Reworking a nanobody against an integron protein, round by round

The target is an integron protein from Erythrobacteraceae, and the sequence shown may be one domain of it: MARLTFLLIAAGLSLSACSGDASDRDSAGGPTARTLPEVAAQPVRIGFDGPRFDACAGYGVVTNLNPRGDNYLSVRAAPNGNAEEIDRLGPNKGVSMCQQVGNWIGVVYAEEGEEGEGIDRCGTGSPVPNVRVYEGPCKSGWVNENFVELVAG

The starting binder is a nanobody, numbered sequentially along the chain shown: QVQLVESGGGLVQAGGSLRLSCAASGRTKSIRSIGWFRQAPGKEREIVGAIRWLGSAAYYADSVRGRVTISRDYAQNTVYLQMNSLKPEDTAVYYCAADTVSDNYIVTAEEDYDYWGQGTQVTVSS

A model of the two together, with the target as the first chain:
């Protein structure tokens, strides 16, 4: 008898599958469906280690991408999976890791083909006097922390 | 959940050196800071030093400044406390702890650390 009440739970539904918002998978570059951009852009800040240390203390590489799926990491305008996708990074792309907001890393990176030209081309390997918005010559934005691996600090 | 295991404690002569290790496992990407604390017999637990996981600057308590260095091995998810010029008053149980909440800044109060290791004994003989 108790085994048959099991069916009543199932009727509660597939739909409630709530969808778990498998949002984490979407962070690796899943589609940015027609979700209205409810999240304002948030610039990346630098300089959290103070004026005697590099403006961005971490250096990481893009990892954990699915080569059989979307083989890129979305860069977002704000630290939120619903924010506008502003760029896409391929496997092993190097990024300065500058700011943490929850599960999101504010990164700074050179354009493709310009990595390796002057390590401090982005200005993230030099001090800044205080915490400030990144306004240097390189690109910046937000990536999910699960898809960058810190390799130097 | 983050798990921390300290190792490297033991008996050392005054003036000697010792390196403690803190191996982290579990959801290590949630770590924001690692702190080293110590508790001498009959004393309250006190911070020794701390470092952000994503950061270069370290904090050191005045009682150990200049004698200790915190470093990390990212590949092994391990943080080290190198202690030099050890004194008998450094005798204590040493703990590592993880802050998983405080984005971008080092915290120094023990109540801000969410996960704790079991501790490792350091005994400095005169």
């Amino acid at each position: 008898m108790a085994r048959l009440t099991f069916l009543l739970i199932a009727a509660g539904l597939s739909l409630s599958a709530c969808s778990g918002d498998a949002s984490d998978r979407d962070s690796a570059g899943g589609p940015t469906a027609r979700t209205l951009p409810e999240v304002a852009a948030q610039p990346v800040r630098i300089g959290f280690d103070g004026p005697r240390f590099d403006a961005c203390a971490g250096y990481g590489v893009v990892t954990n991408l699915n080569p059989r799926g979307d083989n890129y990491l979305s860069v977002r305008a704000a630290p939120n999976g619903n924010a506008e996708e502003i760029d896409r990074l391929g496997p092993n792309k190097g990024v300065s890791m500058c700011q943490q907001v929850g599960n999101w890393i504010g990164v700074v990176y050179a354009e493709e083909g310009e990595e390796g030209e002057g390590i401090d081309r982005c200005g993230t390997g030099s001090p800044v006097p205080n915490v400030r918005v990144y306004e240097g010559p390189c690109k910046s934005g937000w990536v999910n922390e699960n898809f960058v691996e810190l390799v130097a600090g | 959940q983050v798990q921390l295991v300290e190792s490297g404690g033991g008996l050392v002569q005054a003036g000697g050196s010792l390196r403690l290790s803190c191996a982290a496992s579990g959801r290590t990407k949630s770590i924001r800071s690692i702190g080293w604390f110590r508790q001498a017999p009959g004393k309250e637990r006190e911070i020794v030093g701390a470092i952000r996981w994503l950061g270069s600057a370290a904090y050191y308590a005045d009682s150990v400044r200049g004698r200790v260095t915190i470093s990390r091995d990212y590949a092994q998810n391990t943080v080290y406390l190198q202690m030099n010029s050890l004194k008998p008053e450094d005798t204590a149980v040493y703990y590592c702890a993880a802050d998983t909440v405080s984005d971008n800044y080092i915290v120094t109060a023990e109540e801000d650390y969410d996960y704790w290791g079991q501790g490792t004994q350091v005994t400095v003989s005169s």

Both the interfaces and the changes in binding described here are computed, the second by a model that scores predicted structures, and none of them has been measured.

The first round makes a single mutation, D103H, in CDR3 of the binder. Affinity after D103H is predicted to stand far below that of the template, which stays as it is. In the template, D103 lies against the target's Q100 and V101, and its side chain hydrogen-bonds to the backbone of the target's G102. With H103 the model can't place the interface with confidence, so there are no new contacts to read. A likely reason is the loss of a compact, negatively charged side chain that fits this spot.

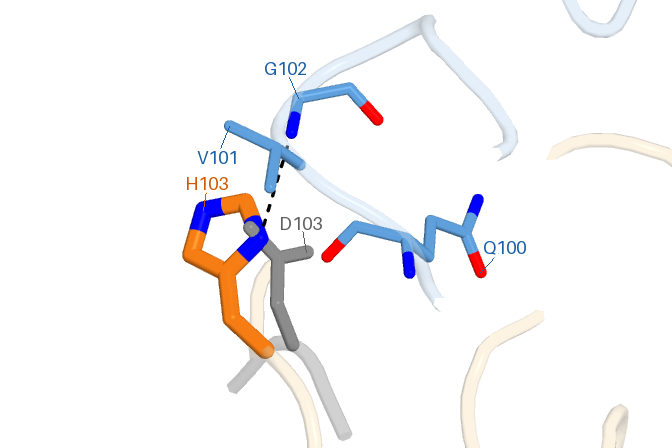
D103H in close-up, with the old side chain gray, the new one orange and the target's Q100, V101 and G102 blue. Each close-up shows one of several predicted models, with close polar atoms joined by dashes; a bond that most other predictions lack is treated as absent in the text.

The second round returns to the same binder position with D103T. If D103T is introduced into the binder, binding to the target is predicted to weaken greatly, so the template is again unchanged. The contacts at stake are the same: Q100, V101 and the backbone of G102. Threonine is small and can hydrogen-bond, yet the model again finds no interface it trusts. Histidine and threonine have little in common except that neither is an acid like aspartate, which suggests that the acid itself matters here.

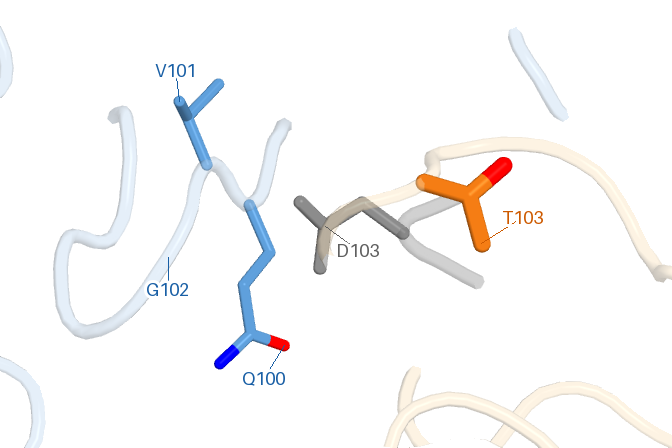
D103T in close-up, with the target's Q100, V101 and G102.

The third round moves to CDR2 with S56A. The predicted outcome of S56A is a gain in binding to the target, and the mutation is carried forward. Residue 56 of the binder keeps both of its contacts: its backbone still hydrogen-bonds to the target's D49, and its side chain still rests against the target's F53. The neighboring A57 of the binder loses its own contact with F53. Since the hydrogen bond comes from the backbone, the serine hydroxyl isn't needed for it, and a small nonpolar side chain probably suits the aromatic F53 better.

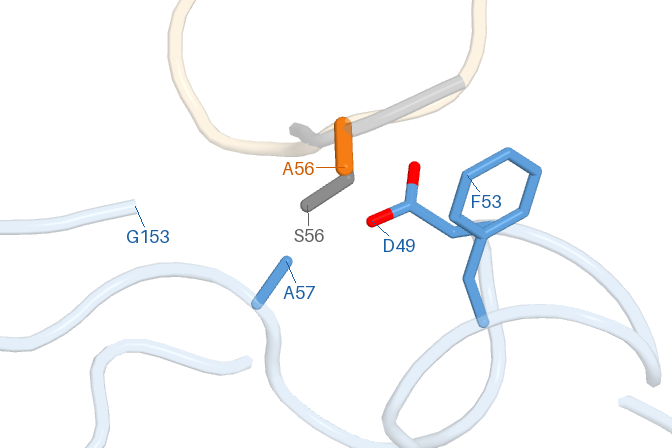
S56A in close-up, with the target's D49, F53, A57 and G153.

The fourth round changes three CDR2 residues at once, R52Q/L54V/A57W. Affinity annotation (R52Q/L54V/A57W): a predicted decline from the template, which is kept. Before the change, the binder's R52 forms a salt bridge with the target's D49, L54 sits against M97, and A57 touches D49 and also hydrogen-bonds to it through its backbone. Afterward the binder settles in a different pose, and none of the three new residues holds a steady contact. Glutamine has no charge to pair with D49, which may contribute, but the round can't say which mutation does the harm.

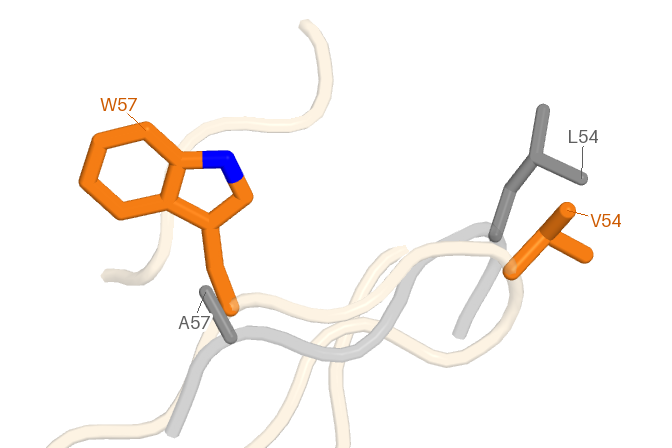
L54V and A57W in close-up, with the old binder laid onto the new pose and no target residue near enough to be drawn.

The fifth round combines W53R and L54I in CDR2 with A109R in CDR3. So, the W53R/L54I/A109R variant versus the template: it is predicted to bind much tighter, and it becomes the new template. W53 only grazes the target's L150, whereas R53 lightly touches Q100, E145 and L150. I54 keeps the contact with M97, and residue 109 has no steady contact before or after. The binder's A57 regains F53, while K29 gives up a hydrogen bond to the backbone of E145. A positive charge near the acidic E145 may help, but the three mutations arrive together and the contacts don't divide the credit.

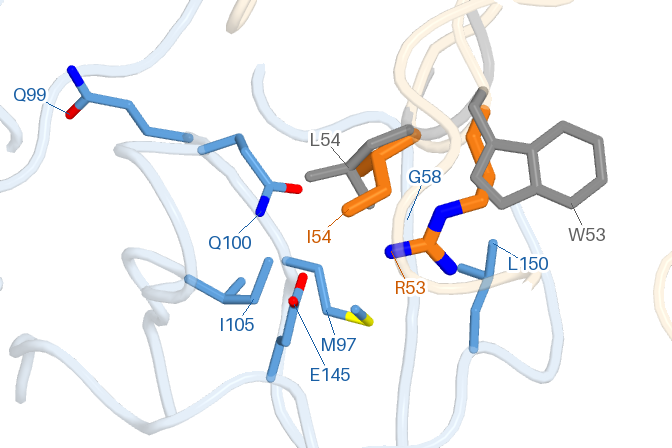
W53R and L54I in close-up, with the target's G58, M97, Q99, Q100, I105, E145 and L150.

The sixth round makes one CDR3 mutation, N104S. The predicted binding call for N104S against the target is a large loss, and the template stands. N104 lies against the target's F48, Q99 and Q100, and its side chain hydrogen-bonds to the backbone of Q100. S104 keeps that bond and the contact with F48 but no longer reaches the two glutamines, probably because it is shorter. Elsewhere the binder's R32 gains a hydrogen bond to the target's N103 and Y105 settles on F48, but K29 loses its packing on E145 and R52 its salt bridge with D49.

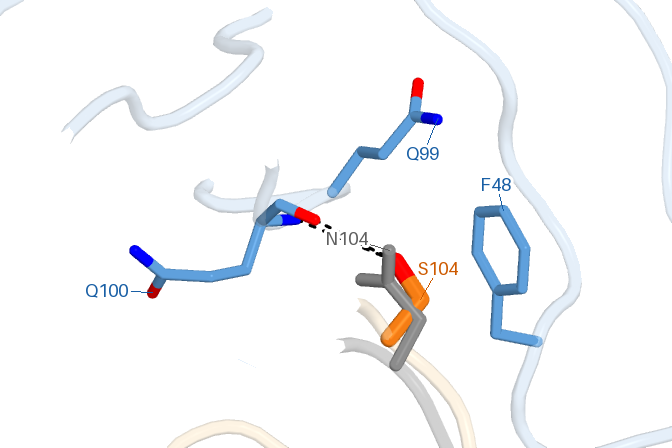
N104S in close-up, with the target's F48, Q99 and Q100.

The seventh round is another CDR2 triple, R52Q/R53S/A56L. Affinity after R52Q/R53S/A56L is expected to stand far below that of the template, which is retained. At stake are the R52 salt bridge with D49, the light touches of R53, and A56's backbone bond to D49 and contact with F53. The model offers no trustworthy interface for the variant. Two positive charges disappear beside a target surface that presents D49 and E145, a plausible cost, though the larger leucine could be to blame as well.

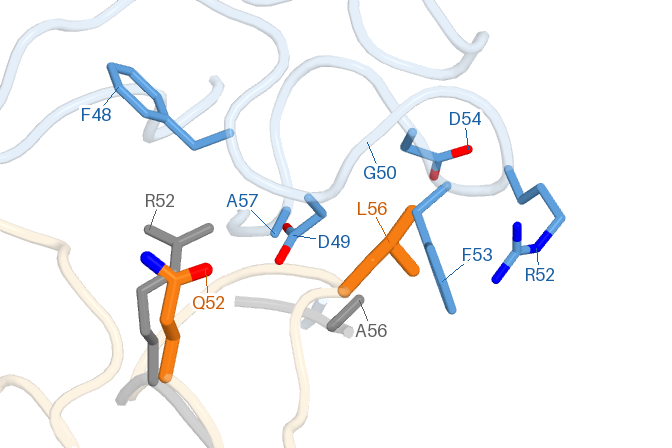
R52Q and A56L in close-up, with the variant laid onto the earlier pose and the target's F48, D49, G50, R52, F53, D54 and A57.

The eighth round spreads its mutations over all three loops: R32I/I54D/D103N. If R32I/I54D/D103N is introduced, binding is predicted to weaken greatly, and the template doesn't change. R32 normally rests on the target's Q100, and its side chain hydrogen-bonds to the backbone of G102, close to where D103 also binds; I54 covers M97. In the variant the pose is different and all three contacts are gone. Putting a charged aspartate where a nonpolar residue met M97 is a likely problem, but the round doesn't separate it from the other two.

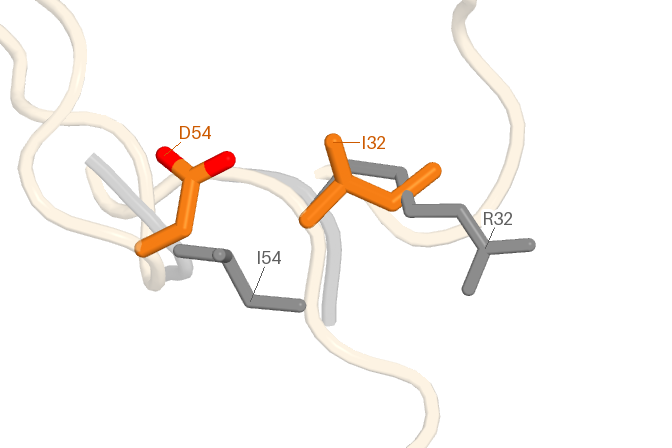
R32I and I54D in close-up, with the old binder laid onto the new pose and no target residue near enough to be drawn.

The ninth round tests G55S, in the middle of CDR2. The predicted outcome of G55S is a large loss of binding to the target, so glycine stays. G55 makes only faint contact with the target's D49 and A57. S55 gains a hydrogen bond to D49, R53 forms a salt bridge with E145, and I54 reaches Q99. Against that, A56 loses both its backbone bond to D49 and its contact with F53, and K29 leaves E145. New bonds don't guarantee a better score; perhaps even a small side chain here disturbs its neighbor.

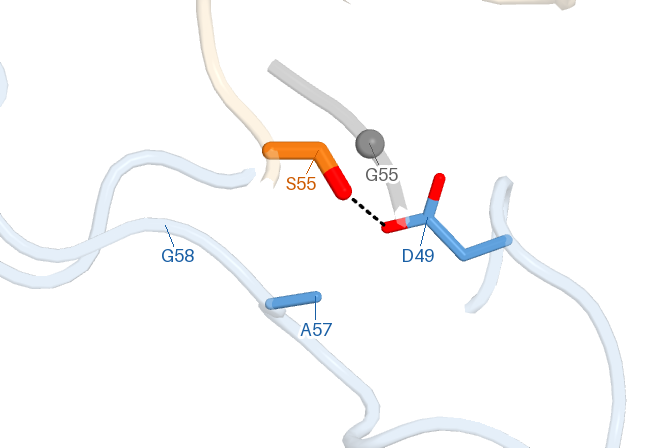
G55S in close-up, with the target's D49, A57 and G58.

The tenth round isolates position 52 with R52Y. Affinity annotation (R52Y): a large predicted decline from the template, which is kept. The salt bridge between the binder's R52 and the target's D49 disappears, Y52 finds no steady partner, the pose shifts, and K29 loses its packing on E145. The simplest inference is that tyrosine, being uncharged, can't replace the pairing with D49.

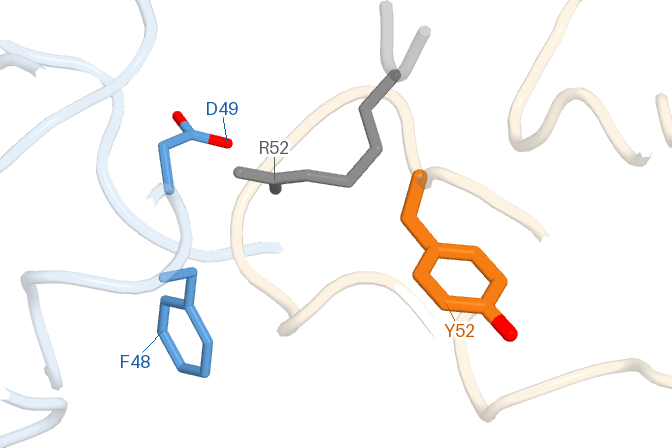
R52Y in close-up, with the target's F48 and D49.

The eleventh round tries A56H. So, the A56H variant versus the template: it is predicted to bind more weakly, and A56 remains. This happens even though H56 keeps the backbone bond to D49 and the contact with F53, adds contacts with the target's A57 and G153, and hydrogen-bonds through its side chain to the backbone of A57. What goes missing is nearby: K29's packing on E145 and the backbone bond from the binder's own A57 to D49. The bulkier side chain may gain its contacts at its neighbors' expense.

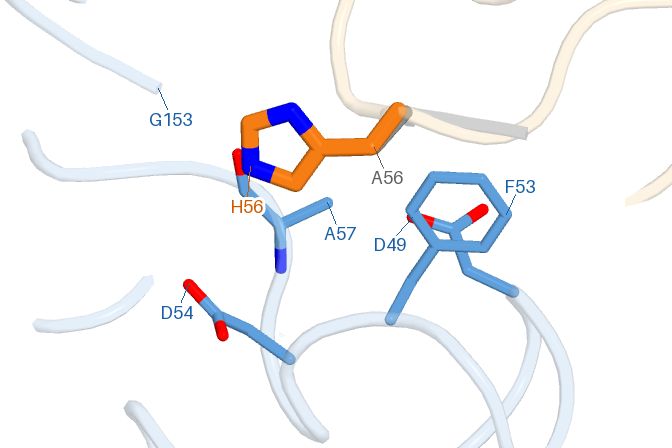
A56H in close-up, with the target's D49, F53, D54, A57 and G153.

The twelfth round goes back to the glycine with G55K. The predicted binding call for G55K against the target is a large loss, and the template is unchanged. A lysine near the acidic D49 sounds attractive on charge alone, but the model gives no reliable interface. As with serine, the likeliest reading is that position 55 has little room for a side chain.

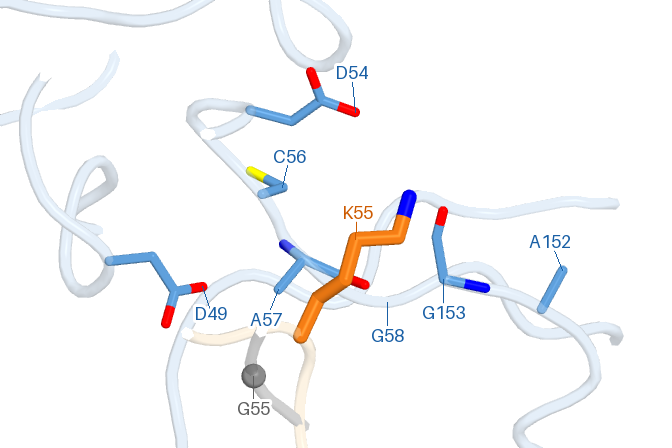
G55K in close-up, with the variant laid onto the earlier pose and the target's D49, D54, C56, A57, G58, A152 and G153.

The thirteenth round joins R32Y, R53P and N104S. Affinity after R32Y/R53P/N104S is predicted to stand far below that of the template, which holds. No confident interface emerges. N104S has already scored much worse alone on this same template, so it probably contributes; what R32Y and R53P add can't be told.

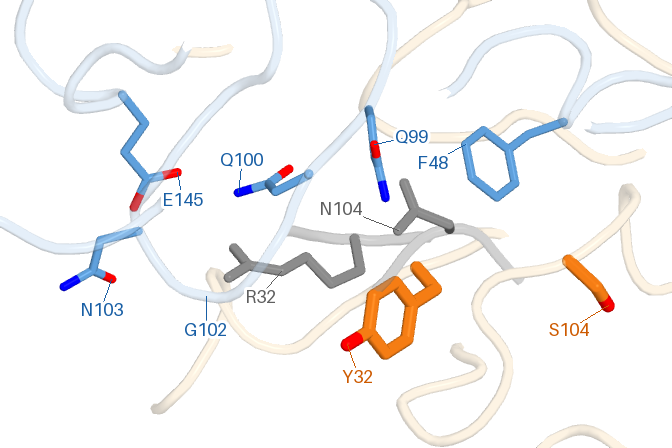
R32Y and N104S in close-up, with the target's F48, Q99, Q100, G102, N103 and E145.

The fourteenth round joins R32H, G55H and D103T. If R32H/G55H/D103T is introduced, the model expects much weaker binding, and the template stays. Again the interface can't be placed reliably. D103T did badly alone on the starting design, and G55 has tolerated neither serine nor lysine, so at least two of these mutations are suspect, while the effect of R32H remains unresolved.

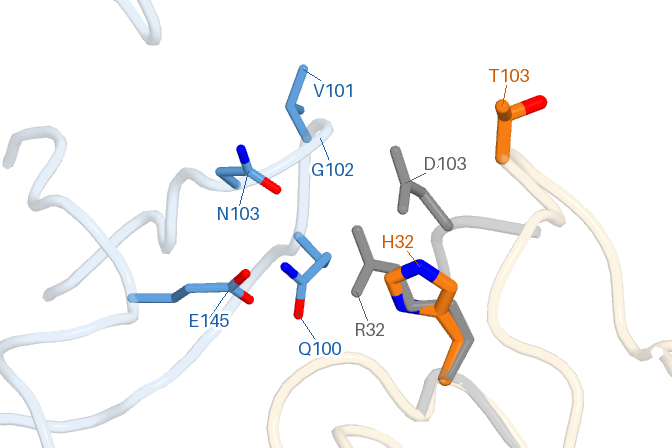
R32H and D103T in close-up, with the variant laid onto the earlier pose and the target's Q100, V101, G102, N103 and E145.

The fifteenth round makes a conservative swap, R53K. The predicted outcome of R53K is a loss of binding to the target, and R53 is kept. K53 packs on L150 but no longer touches Q100 or E145. The charge is the same, so charge alone doesn't explain the preference; arginine's larger side chain may simply suit the site better.

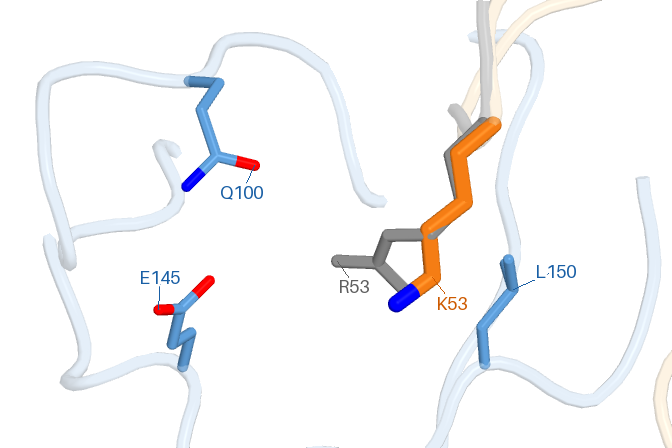
R53K in close-up, with the target's Q100, E145 and L150.

The best design is therefore the one from the fifth round, which carries S56A/W53R/L54I/A109R and is predicted to bind far better than the start: QVQLVESGGGLVQAGGSLRLSCAASGRTKSIRSIGWFRQAPGKEREIVGAIRRIGAAAYYADSVRGRVTISRDYAQNTVYLQMNSLKPEDTAVYYCAADTVSDNYIVTREEDYDYWGQGTQVTVSS

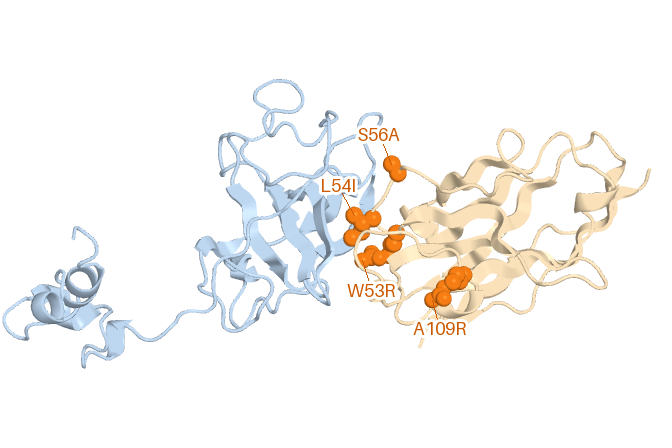
The whole final complex, with the target pale blue, the binder pale orange and the side chains that differ from the start shown as orange spheres.

Taken together, the predictions favor a binder that meets this target with a few exact polar contacts and small residues between them. In CDR3, they favor an acid at 103, facing Q100, V101 and G102, and asparagine at 104, long enough to reach Q99 and Q100 as well as F48. In CDR2, they favor a positive charge at 52 to pair with D49, and arginine over lysine at 53. Position 54 appears to want a nonpolar side chain against M97, though it was only ever changed alongside other residues. Position 55 is best left as glycine, and 56 as alanine, which scores better than serine or histidine. In CDR1, R32 and K29 look useful for their contacts with Q100, G102, E145 and E149, but R32 was never tested alone and K29 was never changed. The value of A109R is also open, since it touches nothing steadily. What the predictions advise against is removing the charge at 52 or 103, shortening 104, adding a side chain at 55, and trusting a new contact without checking what the neighboring residues lose.